Scientist: The binder covers a largely helical surface on a polysaccharide biosynthesis domain-containing protein from Trichinellida, where hydrophobic patches lie among charged side chains and adjoining loops.

The target sequence is: MVEELSNEIEKLSEAFGNDMSIENAWAMTTYDNCQLHMDILSSCNPKYLRLSRCDDEIYNTFREQFPDLKVDVVDEFDLKTEEMKEKWRNFAEHFKDKVSDYNFGTLLRSDSDGVYDSANTFLVPKIQFLAIEIARNRENCNQKFCCS

The starting minibinder, 93 residues long, is: SKEEGLREVKRKIANLVLRVLEKSAGLDFLDTFAKVRGALKLAMELVEKYLPDPKDIEEIRRFMDRILKAIIKANMEGKSHEEIKEVVREFLN

Structure prediction before any mutation:
Amino acid sequence: MVEELSNEIEKLSEAFGNDMSIENAWAMTTYDNCQLHMDILSSCNPKYLRLSRCDDEIYNTFREQFPDLKVDVVDEFDLKTEEMKEKWRNFAEHFKDKVSDYNFGTLLRSDSDGVYDSANTFLVPKIQFLAIEIARNRENCNQKFCCS
Amino acid sequence: SKEEGLREVKRKIANLVLRVLEKSAGLDFLDTFAKVRGALKLAMELVEKYLPDPKDIEEIRRFMDRILKAIIKANMEGKSHEEIKEVVREFLN
């Protein structure tokens, strides 16, 4: 039993990266990604959590270009004015070669004190998610979830 | 012995995580961690299928949880992807 288990785990390791059907079974849904995010926020101090390989540049550029944008509660409509769309387009273009899948849709919570539910979520490009959530971490908007 | 067998299972689990990290170079942290957690969920299905004693199953689950927490801790300390792989390598012992 234990030897059989050890052999099966080794087969799983060998199949990973070599068998597309196994990798497709790993495909995460939007709901799974939301739950993963909540699990991480509750298991660490979010202030120091890094979400990308260039968090410092994302955050610094974000606050340079959006110095007054509140990140504790984000209203979807405030992000989508014509002025804001242009600013976000320029922001996203700056990171298109630095962040993989930068424009893929993902879910953002409106209120950072809340969880992902239908009343507290809306769709944004991944680069907007990263900018806002990095800012939320660094500006202590995600501290409610920190385990003690 | 059973203790030696469980230690070998733990080593294979740590190696699975290392393989996933190797194949996720270039991904951001959330995507990398999602792949690691997904791989460990599949491994846990095997663990539950083959191990009859719930105490042994829980011991392996705790080992997996320790790896996941070590990865998050390494991230918070500013460690690179390669340094995170080195943190996981410590679990091979």

How do they fit together?

Colleague: The structures and outcomes here are all computed rather than measured, so any statement about binding is a prediction from a modelled interface. Binder helix 1 follows the target from Leu5 to Phe16. Helix 2 covers target Trp26, Leu36 and Ile40, and helix 3 meets the target loop around Cys44 and Arg50.

Scientist: What does the binder substitution Lys69Gln do?

Colleague: Lys69, in helix 3, has no lasting contact with the target. The variant ranks about level with the start, which remains the working design. Glutamine only grazes target Ser43, probably too lightly to matter.

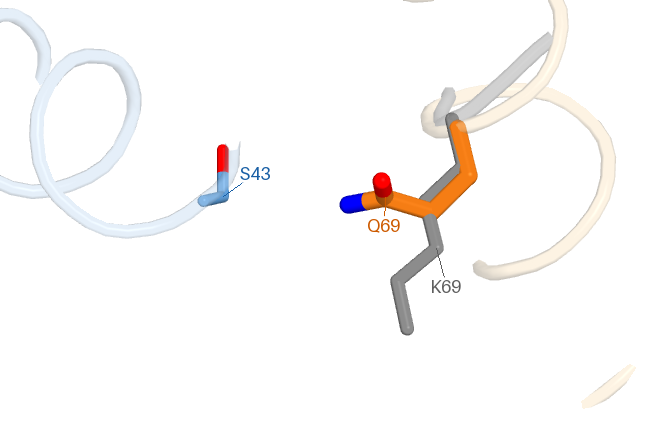
Lys69Gln near target Ser43, with the old side chain gray, the new one orange and target residues blue. Throughout, dashed lines are the polar contacts of just the one model drawn; a bond that most other predictions lack is treated as absent in the text.

Scientist: How about Leu6Ile/Ile13Lys?

Colleague: Both sit in helix 1, where Leu6 brushes target Val2 and Ile13 rests against target Ile9. The pair ranks far lower and is dropped. The binder cannot be placed reliably, so its new contacts are unknown. Putting a charge against hydrophobic Ile9 is a plausible cause, but the effects of the two substitutions cannot be separated.

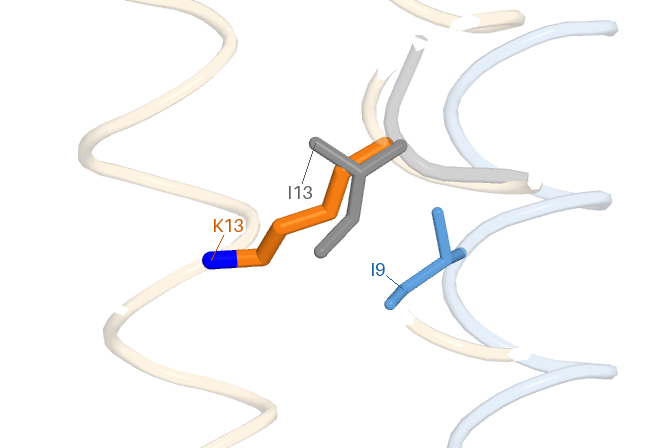
Ile13Lys beside target Ile9.

Scientist: What happens with Asp28Tyr?

Colleague: Asp28, in the loop before helix 2, forms a salt bridge with target Lys126. The substitution is expected to hurt and is not kept. Tyrosine lies against target Leu51, Ser52, Lys126 and Leu130, while binder Phe29 reaches target Leu49. Despite that wider contact, the bulky ring may fit too awkwardly to repay the lost charge pairing.

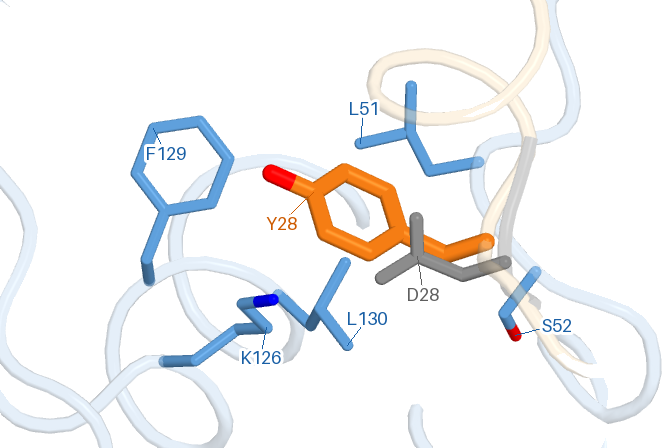
Asp28Tyr among target Leu51, Ser52, Lys126, Phe129 and Leu130.

Scientist: And Met76Thr?

Colleague: Met76, in helix 3, touches target Cys44, Asn45 and Tyr48. The modelled interface improves, and this becomes the working design. Threonine keeps Cys44 and Tyr48 but trades Asn45 for target Leu49, which binder Phe29 now also meets. A shorter side chain may let the helix settle more comfortably against this loop.

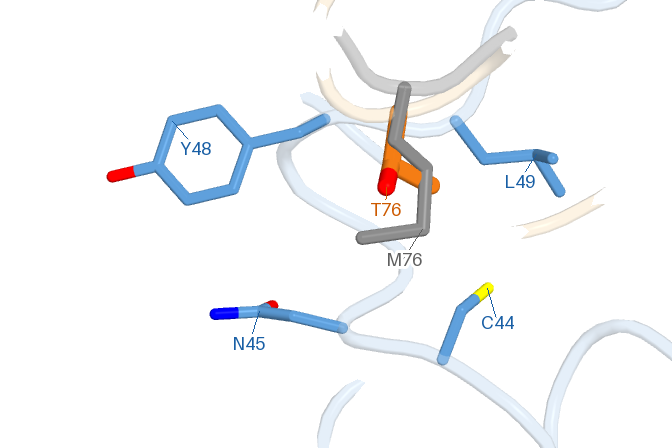
Met76Thr with target Cys44, Asn45, Tyr48 and Leu49.

Scientist: What about Asn75Tyr, next door?

Colleague: Asn75 lies against target Arg50 and hydrogen-bonds with it, including to its backbone. The predicted effect is strongly negative, so asparagine stays. No dependable arrangement of the complex emerges with tyrosine. A small amide is well suited to bonding with a nearby backbone, and a large ring probably cannot reproduce that geometry.

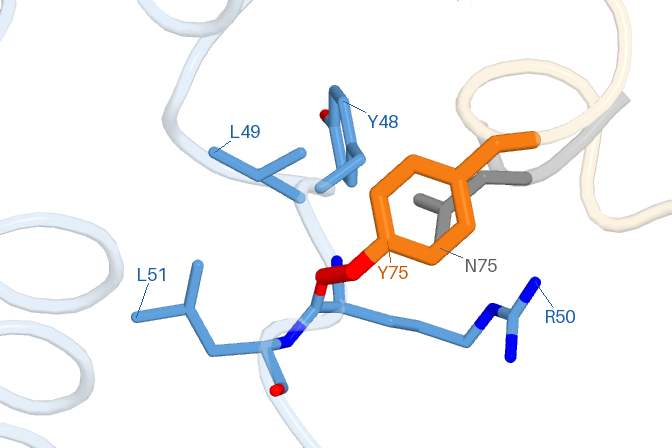
Asn75Tyr beside target Tyr48, Leu49, Arg50 and Leu51.

Scientist: How does Arg19Lys fare?

Colleague: Arg19, in helix 1, donates a hydrogen bond to the backbone of target Ser13. The change is predicted to be harmless, but brings no gain and is not adopted. Lysine only skims target Ser13 and Phe16, which suggests that the hydrogen bond contributes little.

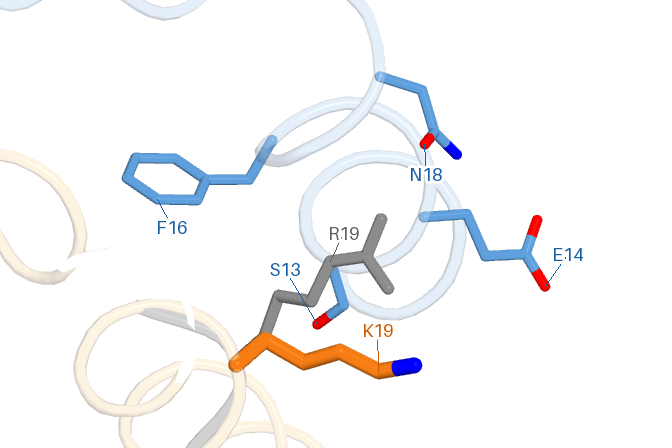
Arg19Lys near target Ser13, Glu14, Phe16 and Asn18.

Scientist: What comes of Leu27Phe?

Colleague: Leu27, in the loop after helix 1, makes glancing contact with target Arg53 and Ser100. The ranking hardly moves, and leucine stays. Phenylalanine settles against Arg53, but binder Asp28 loses contact with target Ser52, and binder Asp31 loses its salt bridge to target Lys126. The gain and losses may cancel.

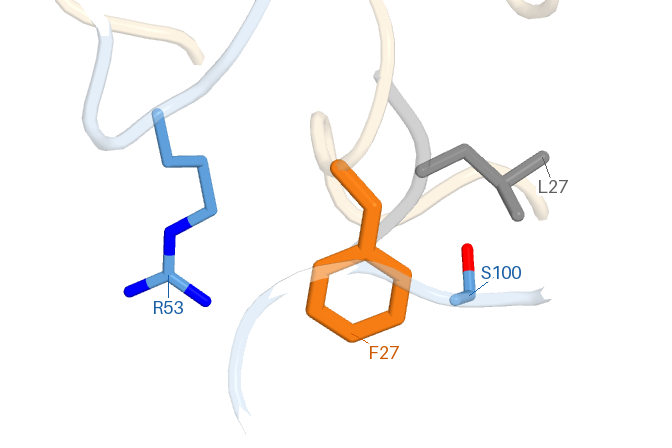
Leu27Phe with target Arg53 and Ser100.

Scientist: This round brings Asp28Thr. What is the prediction?

Colleague: In the working design, Asp28 touches target Ser52 and pairs with target Lys126. Threonine ranks higher and is carried forward alongside Met76Thr. It gives up those contacts and rests on target Leu130. Binder Lys12 also gains target Ser6, and binder Leu30 gains target His37. Tyrosine reaches Leu130 too, yet ranks lower in its round, so the likely advantage is threonine's compact shape.

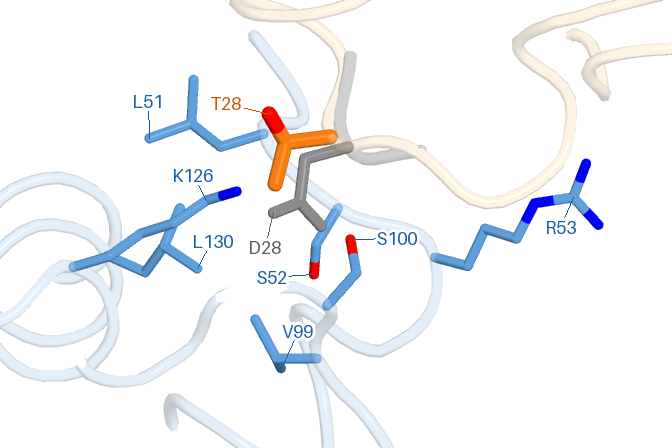
Asp28Thr amid target residues including Leu51, Ser52, Lys126 and Leu130.

Scientist: What about Phe33Met/Leu42Lys?

Colleague: Both are in helix 2, with Phe33 against target Leu36 and Ile40, and Leu42 against target Leu12 and Trp26. Together they are predicted to be helpful, and both enter the working design. Methionine keeps the same partners. Lysine retains Trp26, while binder Leu46 takes over the contact with Leu12. Flexible methionine may adapt well to its hydrophobic patch, and lysine can lay its carbon chain along a ring with its charge exposed. Neither can be credited alone.

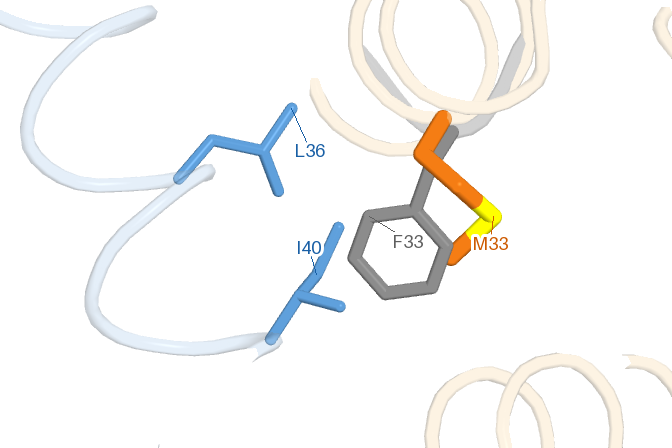
Phe33Met beside target Leu36 and Ile40.

Scientist: How does Lys69Gln do in this background?

Colleague: Lys69 still lacks a stable partner on the target. The predicted effect is again neutral, so lysine remains. Glutamine now hydrogen-bonds to target Ser43, but such a bond may merely replace one with water.

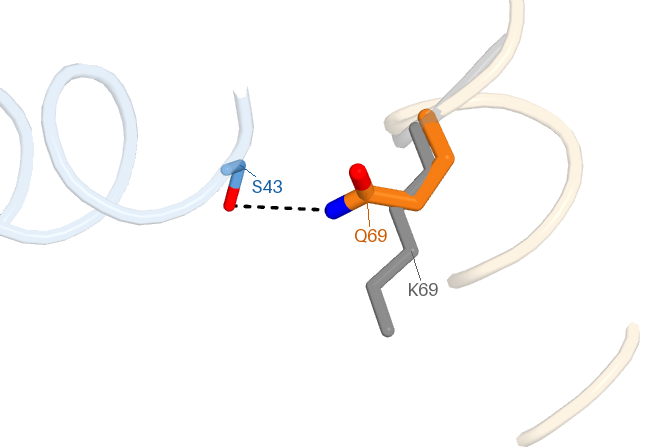
Lys69Gln and target Ser43.

Scientist: And Arg19Lys in this background?

Colleague: Arg19 now hydrogen-bonds to the backbones of target Ser13 and Phe16, and leans on Phe16. The variant ranks about the same and is set aside. Lysine has only faint contact with those residues and target Gly17. The contacts do not explain why the loss is tolerated.

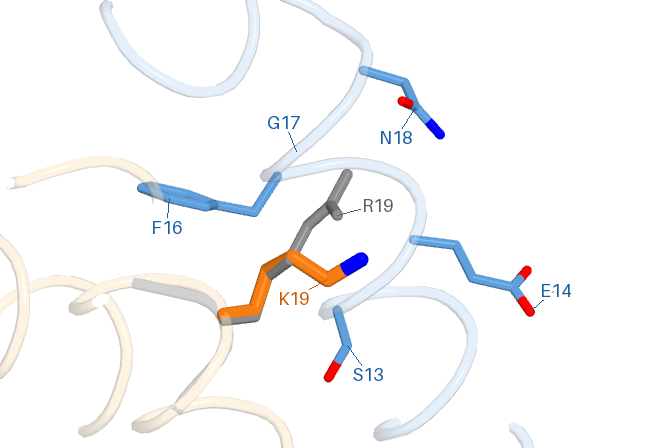
Arg19Lys with target Ser13, Glu14, Phe16, Gly17 and Asn18.

Scientist: What does Ala25Glu do?

Colleague: Ala25, in the loop after helix 1, makes no consistent target contact. The substitution is expected neither to help nor to hurt, and alanine stays. Glutamate just reaches target Arg53 without forming a salt bridge, so the opposite charges probably associate too loosely to count.

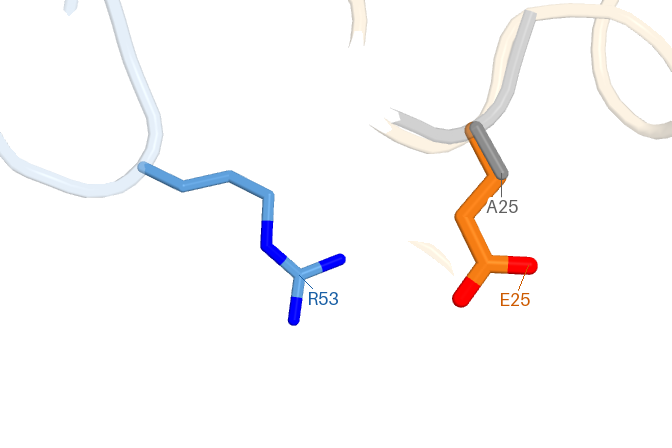
Ala25Glu near target Arg53.

Scientist: And Glu77Gln?

Colleague: Glu77 is in helix 3 but does not engage the target. Removing its charge is predicted to be harmless, and the working design is unchanged. Glutamine finds no partner either, as fits a position outside the interface.

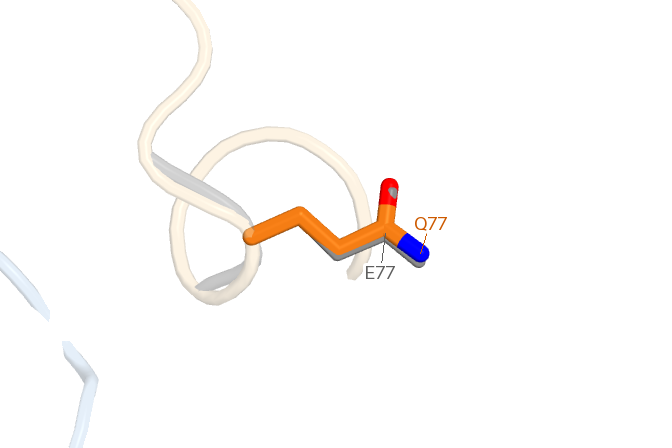
Glu77Gln, with no target residue close enough to draw.

Scientist: How about Ser80Thr?

Colleague: Ser80, in the loop after helix 3, lightly brushes target Arg50. The ranking holds steady, and serine is retained. Threonine has no persistent target contact, suggesting that the original touch matters little.

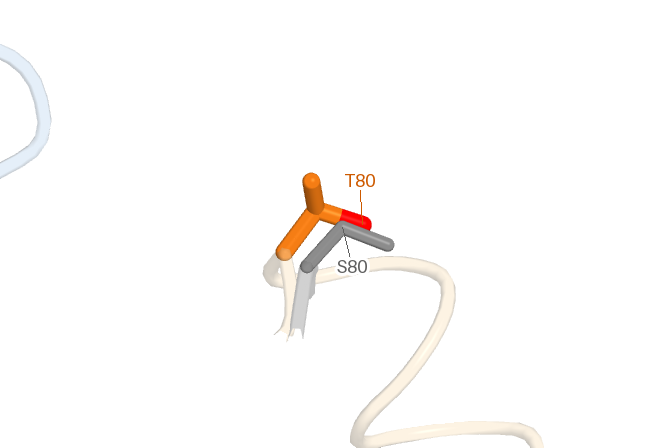
Ser80Thr, with no target residue near enough to appear.

Scientist: What happens with Lys23Arg?

Colleague: Lys23, in helix 1, lies against target Phe16 and Gly17. The predicted effect is neutral, so lysine stays. Arginine keeps both partners and adds a hydrogen bond to the Gly17 backbone, while contact with target Leu12 passes from binder Leu46 to binder Lys42. Either long, positive side chain seems to serve here.

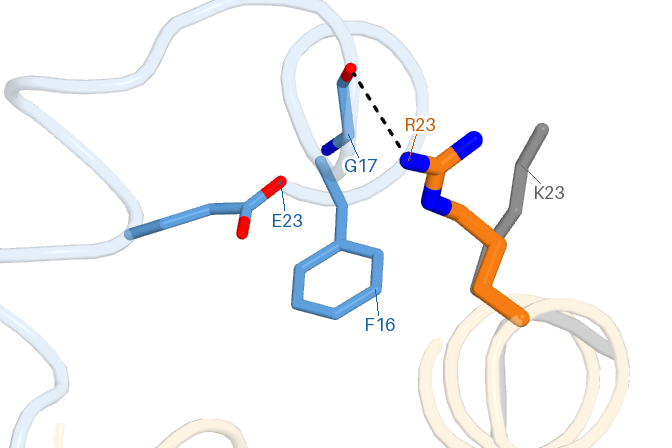
Lys23Arg with target Phe16, Gly17 and Glu23.

Scientist: What about Lys42Tyr?

Colleague: Lys42, in helix 2, rests on target Trp26. Tyrosine ranks about equally and is not taken up. It touches both Trp26 and target Leu12, but binder Leu46 loses target Ile9. The packing appears to be redistributed with no net benefit.

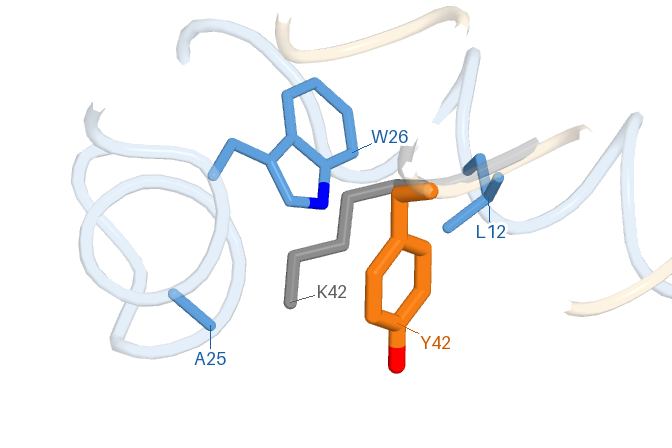
Lys42Tyr beside target Leu12, Ala25 and Trp26.

Scientist: And Leu16Phe/Leu30Glu?

Colleague: Leu16, in helix 1, contacts target Leu12, Ser13 and Trp26. Leu30, in helix 2, nestles among target His37, Leu51 and Phe129. The modelled interface deteriorates sharply, and both leucines stay. Phenylalanine keeps the old partners and adds target Phe16, whereas glutamate only grazes target Asn33, Leu36, His37 and Phe129. Elsewhere, binder Thr28 gains target Lys126, but binder Lys12 and Ala39 lose target Ser6 and Trp26, respectively. A charge in a largely hydrophobic site is the likelier cause, though crowding by the new ring cannot be excluded.

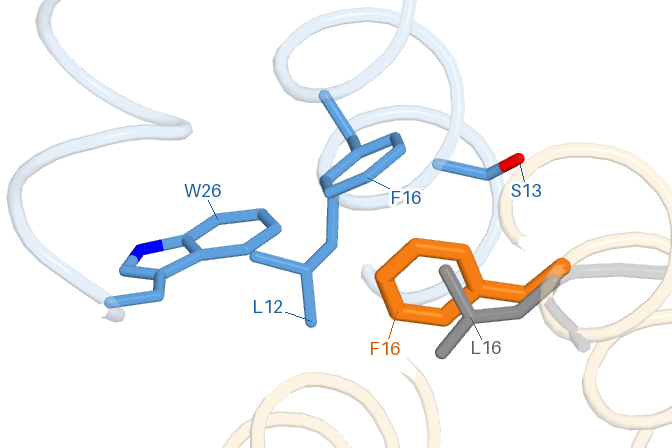
Leu16Phe among target Leu12, Ser13, Phe16 and Trp26.

Scientist: Which design ranks highest overall?

Colleague: The one carrying Asp28Thr/Phe33Met/Leu42Lys/Met76Thr. It ranks far higher than the start, and its interface is predicted with confidence.

Its sequence is: SKEEGLREVKRKIANLVLRVLEKSAGLTFLDTMAKVRGALKKAMELVEKYLPDPKDIEEIRRFMDRILKAIIKANTEGKSHEEIKEVVREFLN

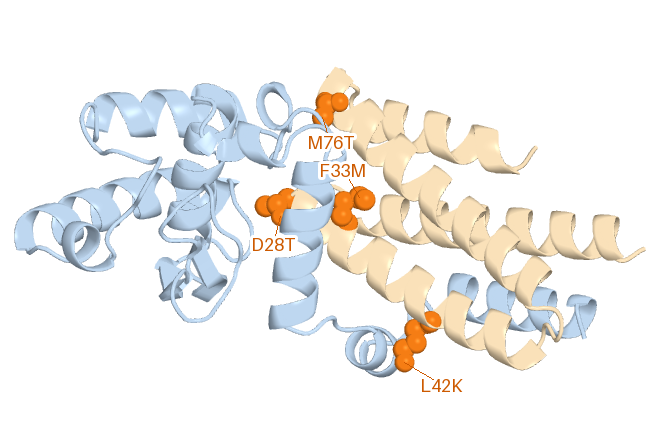
The whole final complex, with the target pale blue, the binder pale orange and the side chains that differ from the start as orange spheres.

Scientist: So what does this target want from a binder?

Colleague: The predictions favor broad hydrophobic coverage. Binder Val9, Ile13, Leu16, Val20, Leu46 and Tyr50 cover the target strip of Leu5, Ile9, Leu12 and Phe16. Binder Phe29, Leu30 and Met33 cover target Leu36, Ile40, Leu51 and Phe129. Salt bridges accompany this packing, from binder Lys12, Asp31, Arg37 and Lys41 to target Glu10, Lys126, Asp39 and Asp32, respectively. Many of these positions are never varied, so their roles rest on modelled contacts alone.

The clearest preferences are for compact side chains on the binder: threonine at 28 beside target Leu130, threonine at 76 against the loop around target Tyr48, and asparagine at 75 to bond with the backbone of target Arg50. Binder Met33 and Lys42 are favored as a pair, with tyrosine serving about as well at 42 against target Trp26. Either lysine or arginine suits binder positions 19 and 23, and added hydrogen bonds from 23 or 69 bring no clear predicted gain.

The predictions argue against bulky tyrosine at binder positions 28 and 75. They also suggest keeping charges out of hydrophobic positions 13 and 30, although that evidence comes only from paired substitutions.